The target is a DUF3006 family protein from Natronomonas, possibly a single domain of it.

Target sequence: MTLLSGSAVAADAGDTAVVDQVGEEYALIFVEEGGQQEGRLVETTELPEEGRHANAVLREVDGEWTYDEAETERRYEAAQSRFDELSEDL

Starting nanobody, numbered sequentially along the chain: QVQLQESGGGLVQAGGSLKLSCTASGLTFSNYIMGWFRQIARKKREFVASIGPGGTRINYLDSVKGRFIISRDDAKNTLYLQMNSLKPEDTAVYYCAAVAVFGGPGSGPNLEYWGQGTQVTVSS

Co-folded model of the target and the binder:
Amino acid sequence: MTLLSGSAVAADAGDTAVVDQVGEEYALIFVEEGGQQEGRLVETTELPEEGRHANAVLREVDGEWTYDEAETERRYEAAQSRFDELSEDL
Amino acid sequence: QVQLQESGGGLVQAGGSLKLSCTASGLTFSNYIMGWFRQIARKKREFVASIGPGGTRINYLDSVKGRFIISRDDAKNTLYLQMNSLKPEDTAVYYCAAVAVFGGPGSGPNLEYWGQGTQVTVSS
């Protein structure tokens, strides 16, 4: 496939973020870029309602954050598996 | 630096109750899976209960289900374990543990933190 989406991709296209804290007016999210994380304050209403909670995984699509339920569940399961392994390591 | 500190252990008669606390510092407590493990003398440390961010995803060891209640107060960075109807077999050192959810499994092998433990002794 050529770059048919082939116009310059917006700098934030395809970004992933994780919600850290959700306030009444603002939320703190961490945007994951190239193995690094950058904290950003955004208006809470800019977040999808389903993703207005800690550890929600967000995907940037066309300049808007969307909630990625599957990846959110996957990360919880991975963390829970790590927790379960703690008893086996004793 | 991260610290987890347990309190509330002690000696209690069978059928009694205790409430354990675990206060955390040096981490964004609300983002962690928190839980309790216990070590009965010379046995493997076993899972007791866990509670996810926002008080969701609560799990219990089958033998404590219905007797123990895990809870968290994120405003106080504190995890609790209410232990009711205690039995001599609940005698153990109880440990608080925390595992980060965000950051994923690729963050390295030491994504967990442990407290120092608090002794619970249940007499017949």
């Amino acid at each position: 496939m050529t770059l048919l989406s082939g116009s310059a991709v917006a700098a934030d296209a395809g970004d992933t973020a994780v919600v850290d804290q959700v306030g009444e007016e603002y939320a703190l999210i961490f945007v994951e870029e190239g193995g690094q994380q950058e904290g950003r304050l955004v208006e809470t209403t800019e977040l999808p309602e389903e993703g207005r909670h800690a550890n929600a995984v967000l995907r940037e699509v066309d300049g808007e954050w969307t909630y990625d339920e599957a990846e959110t569940e996957r990360r919880y399961e991975a963390a829970q598996s790590r927790f379960d392994e703690l008893s086996e390591d004793l | 630096q991260v610290q987890l500190q347990e309190s509330g252990g002690g000696l209690v008669q069978a059928g009694g109750s205790l409430k354990l606390s675990c206060t955390a510092s040096g981490l964004t407590f609300s983002n962690y899976i928190m839980g309790w493990f216990r070590q009965i003398a010379r046995k493997k440390r076993e899972f007791v209960a866990s509670i996810g961010p926002g008080g969701t995803r609560i799990n219990y060891l089958d033998s404590v289900k219905g007797r123990f209640i895990i809870s968290r107060d994120d405003a106080k960075n504190t995890l609790y374990l209410q232990m009711n109807s205690l039995k001599p077999e609940d005698t153990a050192v109880y440990y608080c543990a925390a595992v980060a959810v965000f950051g994923g499994p690729g963050s390295g092998p030491n994504l967990e933190y442990w407290g120092q433990g608090t002794q619970v002794t249940v007499s017949s």

All structures and binding effects described here are computed estimates that only experiments could confirm.

The first design made the substitution S50A in the nanobody's CDR2, and it ranked worse than the starting sequence. S50 had rested against the target's F83, on a helix, whereas with alanine no reliable complex was predicted. The serine hydroxyl may have been useful here, but there were no new contacts to test that idea against. The starting sequence remained the running best.

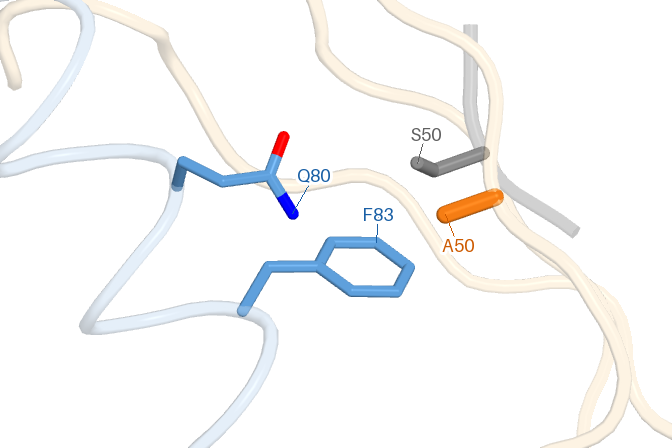
S50A beside target residues Q80 and F83, with the old side chain in gray, the new one in orange and the target's residues in blue. The close-ups each come from a single predicted structure, whose polar contacts are dashed; a bond that most other predictions lack is treated as absent in the text.

With G35L in CDR1, computed binding went down. G35 had only grazed the target's F83, and the leucine design could not be placed on the target with confidence. Glycine has no side chain, so a plausible reading is that leucine crowded the space where the aromatic ring sat.

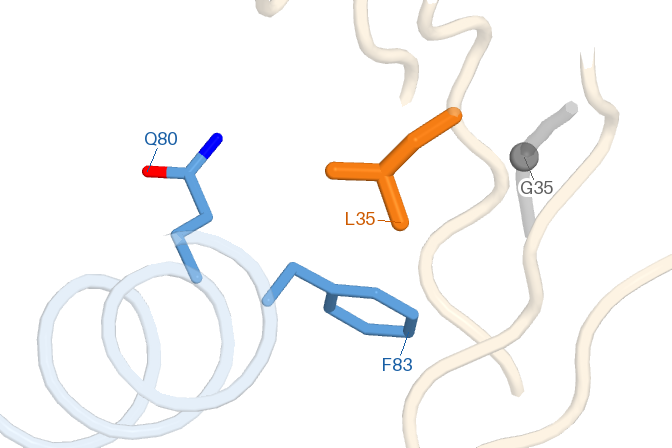
G35L with target residues Q80 and F83.

F102Q, in CDR3, scored above the starting sequence. The phenylalanine had packed only against the target's V18. Glutamine kept that contact, reached the target's N55 and R75, and hydrogen bonded to both, using the backbone in the case of N55. Elsewhere, binder P105 met the target's Q37, while binder N31 lost its backbone hydrogen bond to N55. An amide can donate and accept hydrogen bonds, which probably suited this partly polar patch better than a phenyl ring did. This design became the running best.

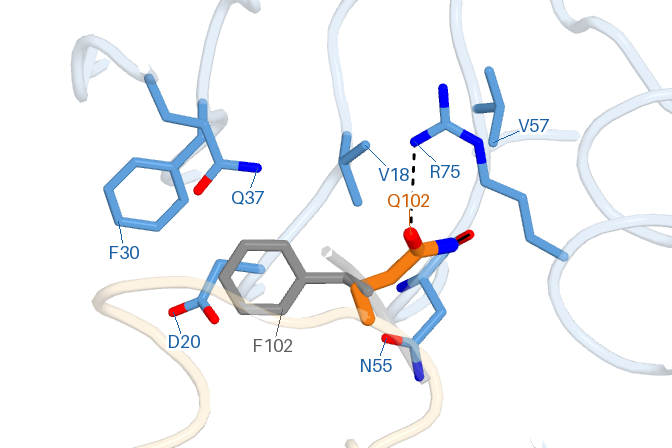
F102Q among target residues including V18, N55 and R75.

N31D, in CDR1, left the ranking about where it was. The binder's asparagine had hydrogen bonded to D20 on a target strand, and aspartate instead put one negative charge near another. Binder Q102 also stopped packing against the target's N55. Both changes looked unfavorable, so the contacts did not explain why the substitution was tolerated. It was not carried forward.

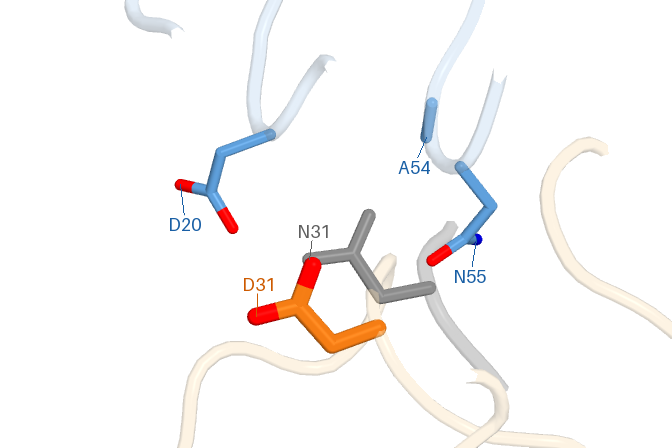
N31D with target residues D20, A54 and N55.

The design with G103S in CDR3 scored level with the running best. Glycine had made only marginal contact with the target's Q37, and serine formed a hydrogen bond to it through its backbone. Meanwhile, binder Q102 lost its packing against the target's R75. The gain and loss may have offset each other, and glycine stayed.

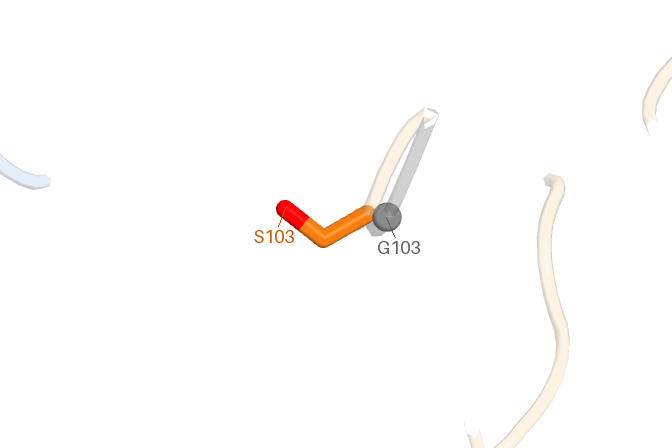
G103S, with no target residue near enough to be drawn.

Computed binding fell with V99F in CDR3. Valine had fitted against A79, F83 and L86, a hydrophobic stripe along the target's helix. With phenylalanine, the prediction no longer settled on a trustworthy arrangement of the two proteins. The ring was probably too bulky for a spot that the compact valine already filled.

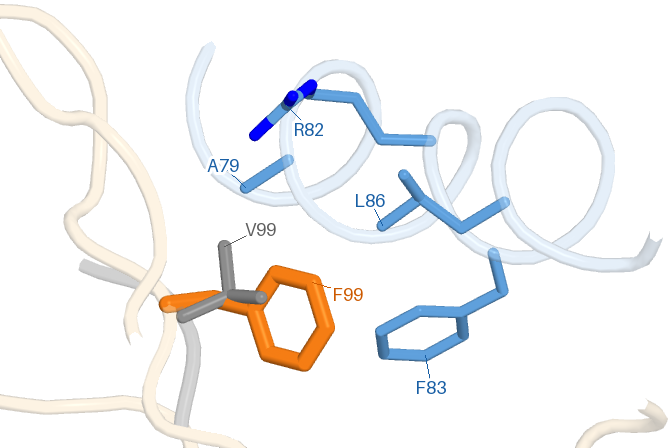
V99F with target residues A79, R82, F83 and L86.

N31R, in CDR1, ranked far better than the running best. Where asparagine had offered a hydrogen bond to the target's D20, arginine packed against it and formed a salt bridge. It also packed against the target's N55 and hydrogen bonded to it through both side chain and backbone. CDR3 adjusted too: V101 gained contact with the target's R75 and the G104 backbone bonded to the target's Q37, while Q102 let go of V18 and N55. A long, positively charged side chain complements an aspartate, and that pairing was the likeliest source of the gain. The running best now carried N31R and F102Q.

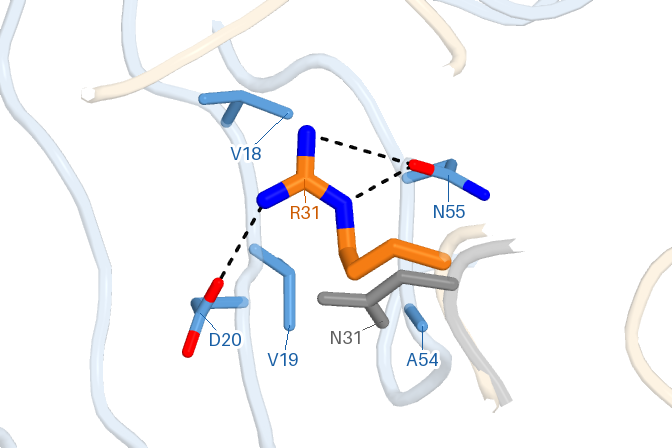
N31R with target residues including D20, A54 and N55.

V101I, in CDR3, made no real difference to computed binding. Valine had touched the target's N55, R75, Y76 and A79, and isoleucine kept all but A79. The backbone of binder S30 gained a hydrogen bond to N55, but binder R31 lost its packing on D20 and N55, and framework K44 lost contact with the target's D89. The extra carbon seemed to be accommodated without benefit, so valine was retained.

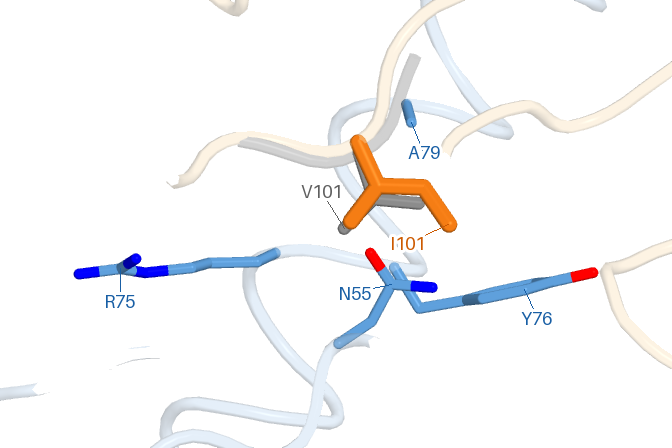
V101I with target residues N55, R75, Y76 and A79.

A100R, also in CDR3, scored far above the running best. Arginine, like the alanine before it, scarcely reached the target's A79, so its own contacts did not account for the result. Elsewhere, the backbone of binder S30 bonded to the target's N55 and binder E112 packed against the target's R82, while binder R31 lost its packing on N55. The target is rich in acidic residues, so longer-range attraction might have contributed, as might a shift in the loop. A100R joined N31R and F102Q in the running best.

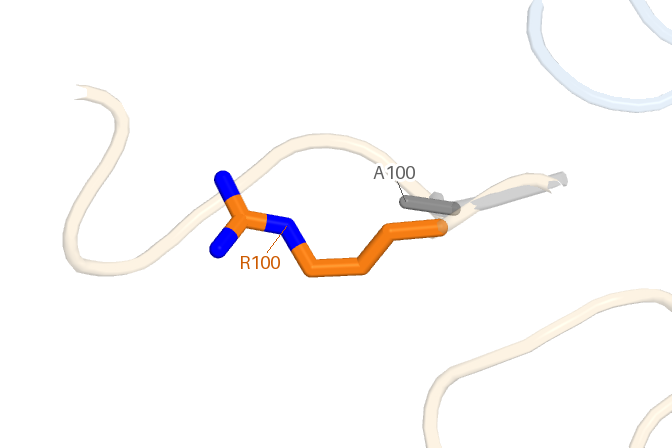
A100R, with no target residue close enough to be shown.

R31N restored the original CDR1 residue, and the design ranked far worse. Asparagine hydrogen bonded to the target's N55 and to the backbone of D20, but arginine's salt bridge and packing with D20 were gone. Binder G104 also lost its bond to the target's Q37, and binder E112 its packing on R82. Although binder R100 now formed a salt bridge with D20, this did not make up the difference. That suggested that it mattered which binder position supplied the charge.

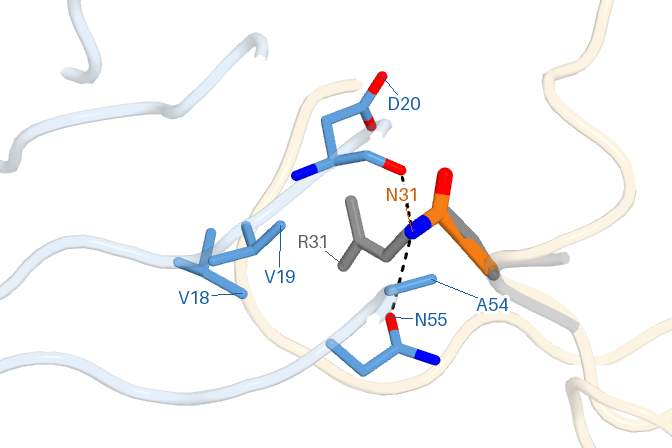
R31N with target residues including D20, A54 and N55.

Computed binding dropped sharply with R31M. Methionine packed against the target's N55 but replaced neither arginine's hydrogen bond there nor its salt bridge with D20. Binder T28 left the target's Q21, and the backbones of binder Q102 and G104 lost their bonds to R75 and Q37, although framework K44 gained contact with the target's L90. Methionine is long and flexible but uncharged, so length alone appeared insufficient. Arginine stayed at position 31.

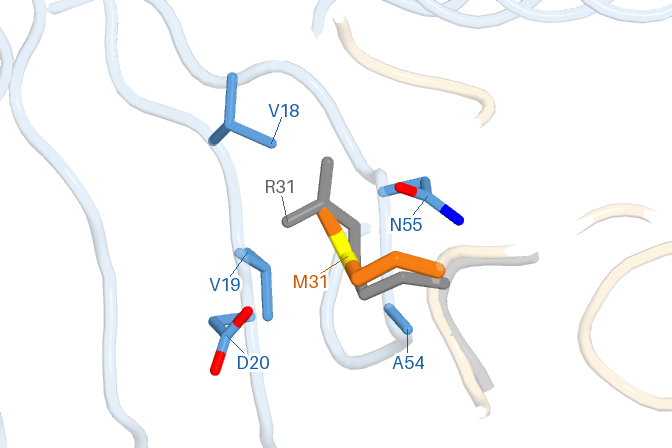
R31M with target residues including D20, A54 and N55.

A98G, in CDR3, ranked about the same as the running best. Alanine and glycine both lay at the fringe of contact with the target's F83, and no other contacts changed. The methyl group apparently did little for the interface, and removing it offered no advantage, so alanine was kept.

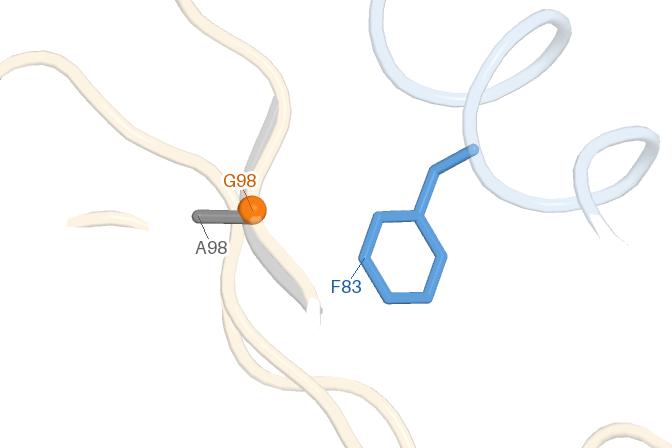
A98G with target residue F83.

With S30G in CDR1, computed binding held steady. Serine had hydrogen bonded to the target's N55 through its backbone, and glycine did the same. A main-chain bond can survive the loss of a side chain, which probably explained the tolerance. The running best was unchanged.

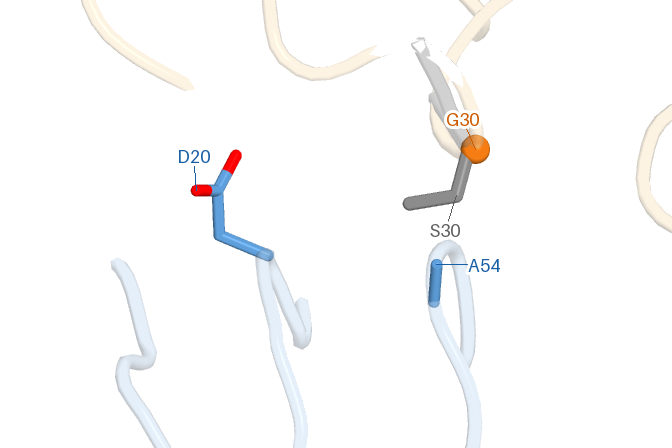
S30G with target residues D20 and A54.

The CDR2 substitution G52I scored below the running best. Glycine had lightly brushed the target's Y76, and isoleucine made similarly slight contact with Q80. Around it, binder I33 and R57 both lost their packing on Y76, and binder V101 lost the target's A79. The branched side chain seemed to disturb its neighbors' fit on the helix while adding little of its own.

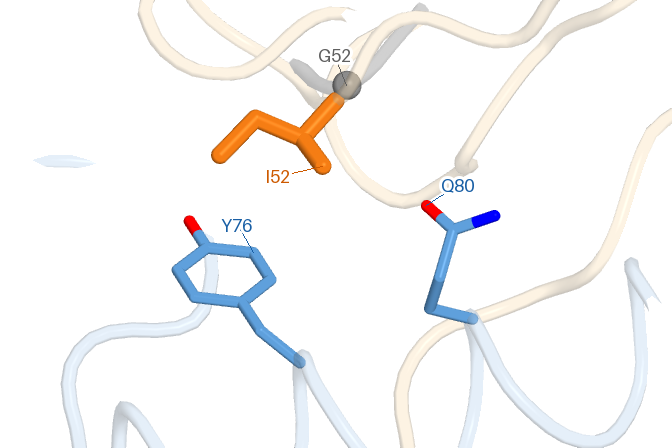
G52I with target residues Y76 and Q80.

I33M, in CDR1, ranked far worse. Isoleucine had spanned the target's Y76, A79, Q80 and F83, whereas methionine reached only Q80 and F83. The losses spread, as binder F47 left F83, S50 lost a hydrogen bond to Q80 and V101 left A79. New contacts from binder K44 to the target's L90 and from binder N110 to R82 did not compensate. Both side chains are hydrophobic and similar in size, so isoleucine's branched shape was probably what suited this part of the helix.

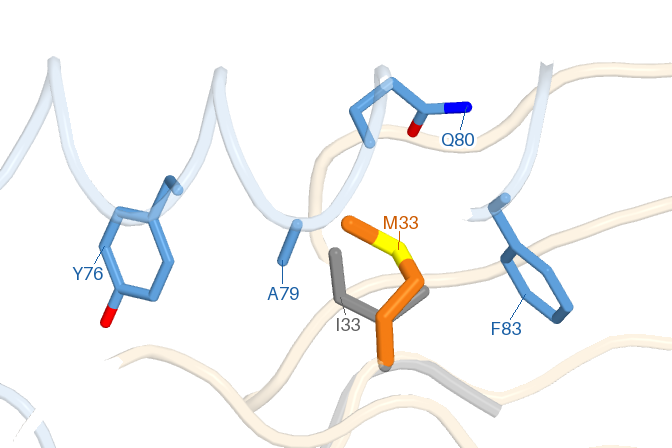
I33M with target residues Y76, A79, Q80 and F83.

Computed binding went down with A97V at the base of CDR3. Valine packed against the target's F83 just as alanine had, and binder P105 gained contact with the target's Q37. However, binder P53, V101 and E112 lost their packing on the target's Y76, A79 and R82, respectively. The added bulk may have nudged the helix out of its close fit, and the substitution was dropped.

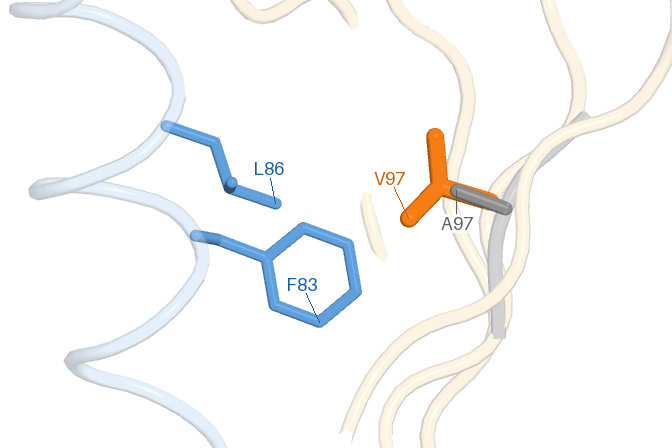
A97V with target residues F83 and L86.

The design with P105I in CDR3 scored far below the running best. Isoleucine preserved proline's packing against F30 on a target strand and added a backbone hydrogen bond to the target's Q37. Yet binder Q102 lost both its backbone bond and its packing with the target's R75, and binder E112 no longer packed on R82. Proline restricts the backbone, so it may have held the loop in a shape that supported those contacts.

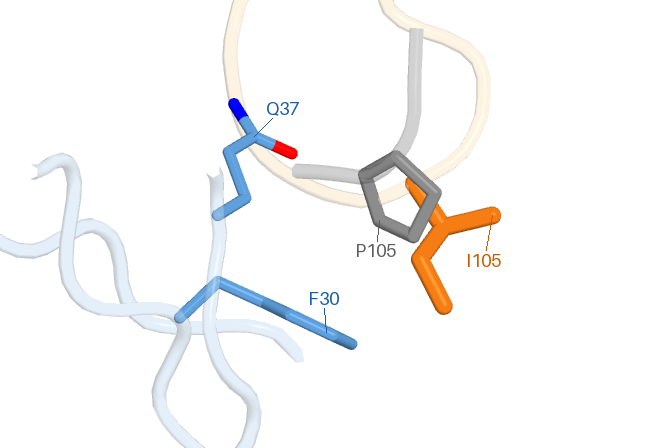
P105I with target residues F30 and Q37.

The best design overall carried N31R, A100R and F102Q. It ranked far better than the starting nanobody, and its interface was predicted with confidence.

Final sequence: QVQLQESGGGLVQAGGSLKLSCTASGLTFSRYIMGWFRQIARKKREFVASIGPGGTRINYLDSVKGRFIISRDDAKNTLYLQMNSLKPEDTAVYYCAAVRVQGGPGSGPNLEYWGQGTQVTVSS

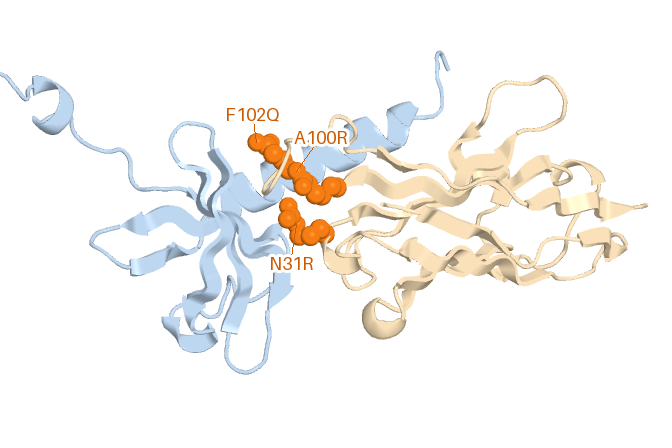
The whole final complex, with the target in pale blue, the binder in pale orange and the side chains that differ from the start as orange spheres.

The predictions favored a binder that fitted closely along the target's helical face of Y76, A79, Q80, F83 and L86. Binder I33, V99 and V101 covered it with branched hydrophobic side chains, supported by framework F37, F47 and W114. Small residues were preferred at binder positions 35, 52 and 97, as was serine at 50, which hydrogen bonded to the target's Q80 in the final model. At the margins, binder R57 and E112 formed salt bridges with the target's E73 and R82, though neither position was varied.

Beside the helix, the predictions favored polar and positively charged side chains: arginine at binder position 31 to engage the target's D20 and N55, glutamine at 102 near the target's R75, and arginine at 100 for reasons the contacts left unclear. Proline was preferred at binder position 105, against the target's F30, while the modest changes tried at 30, 98, 101 and 103 were neutral. The changes to avoid, by these estimates, were adding bulk around the target's F83 and Y76, exchanging binder I33 for an unbranched chain, removing the hydroxyl at 50, replacing the proline at 105 and giving up the positive charge at 31.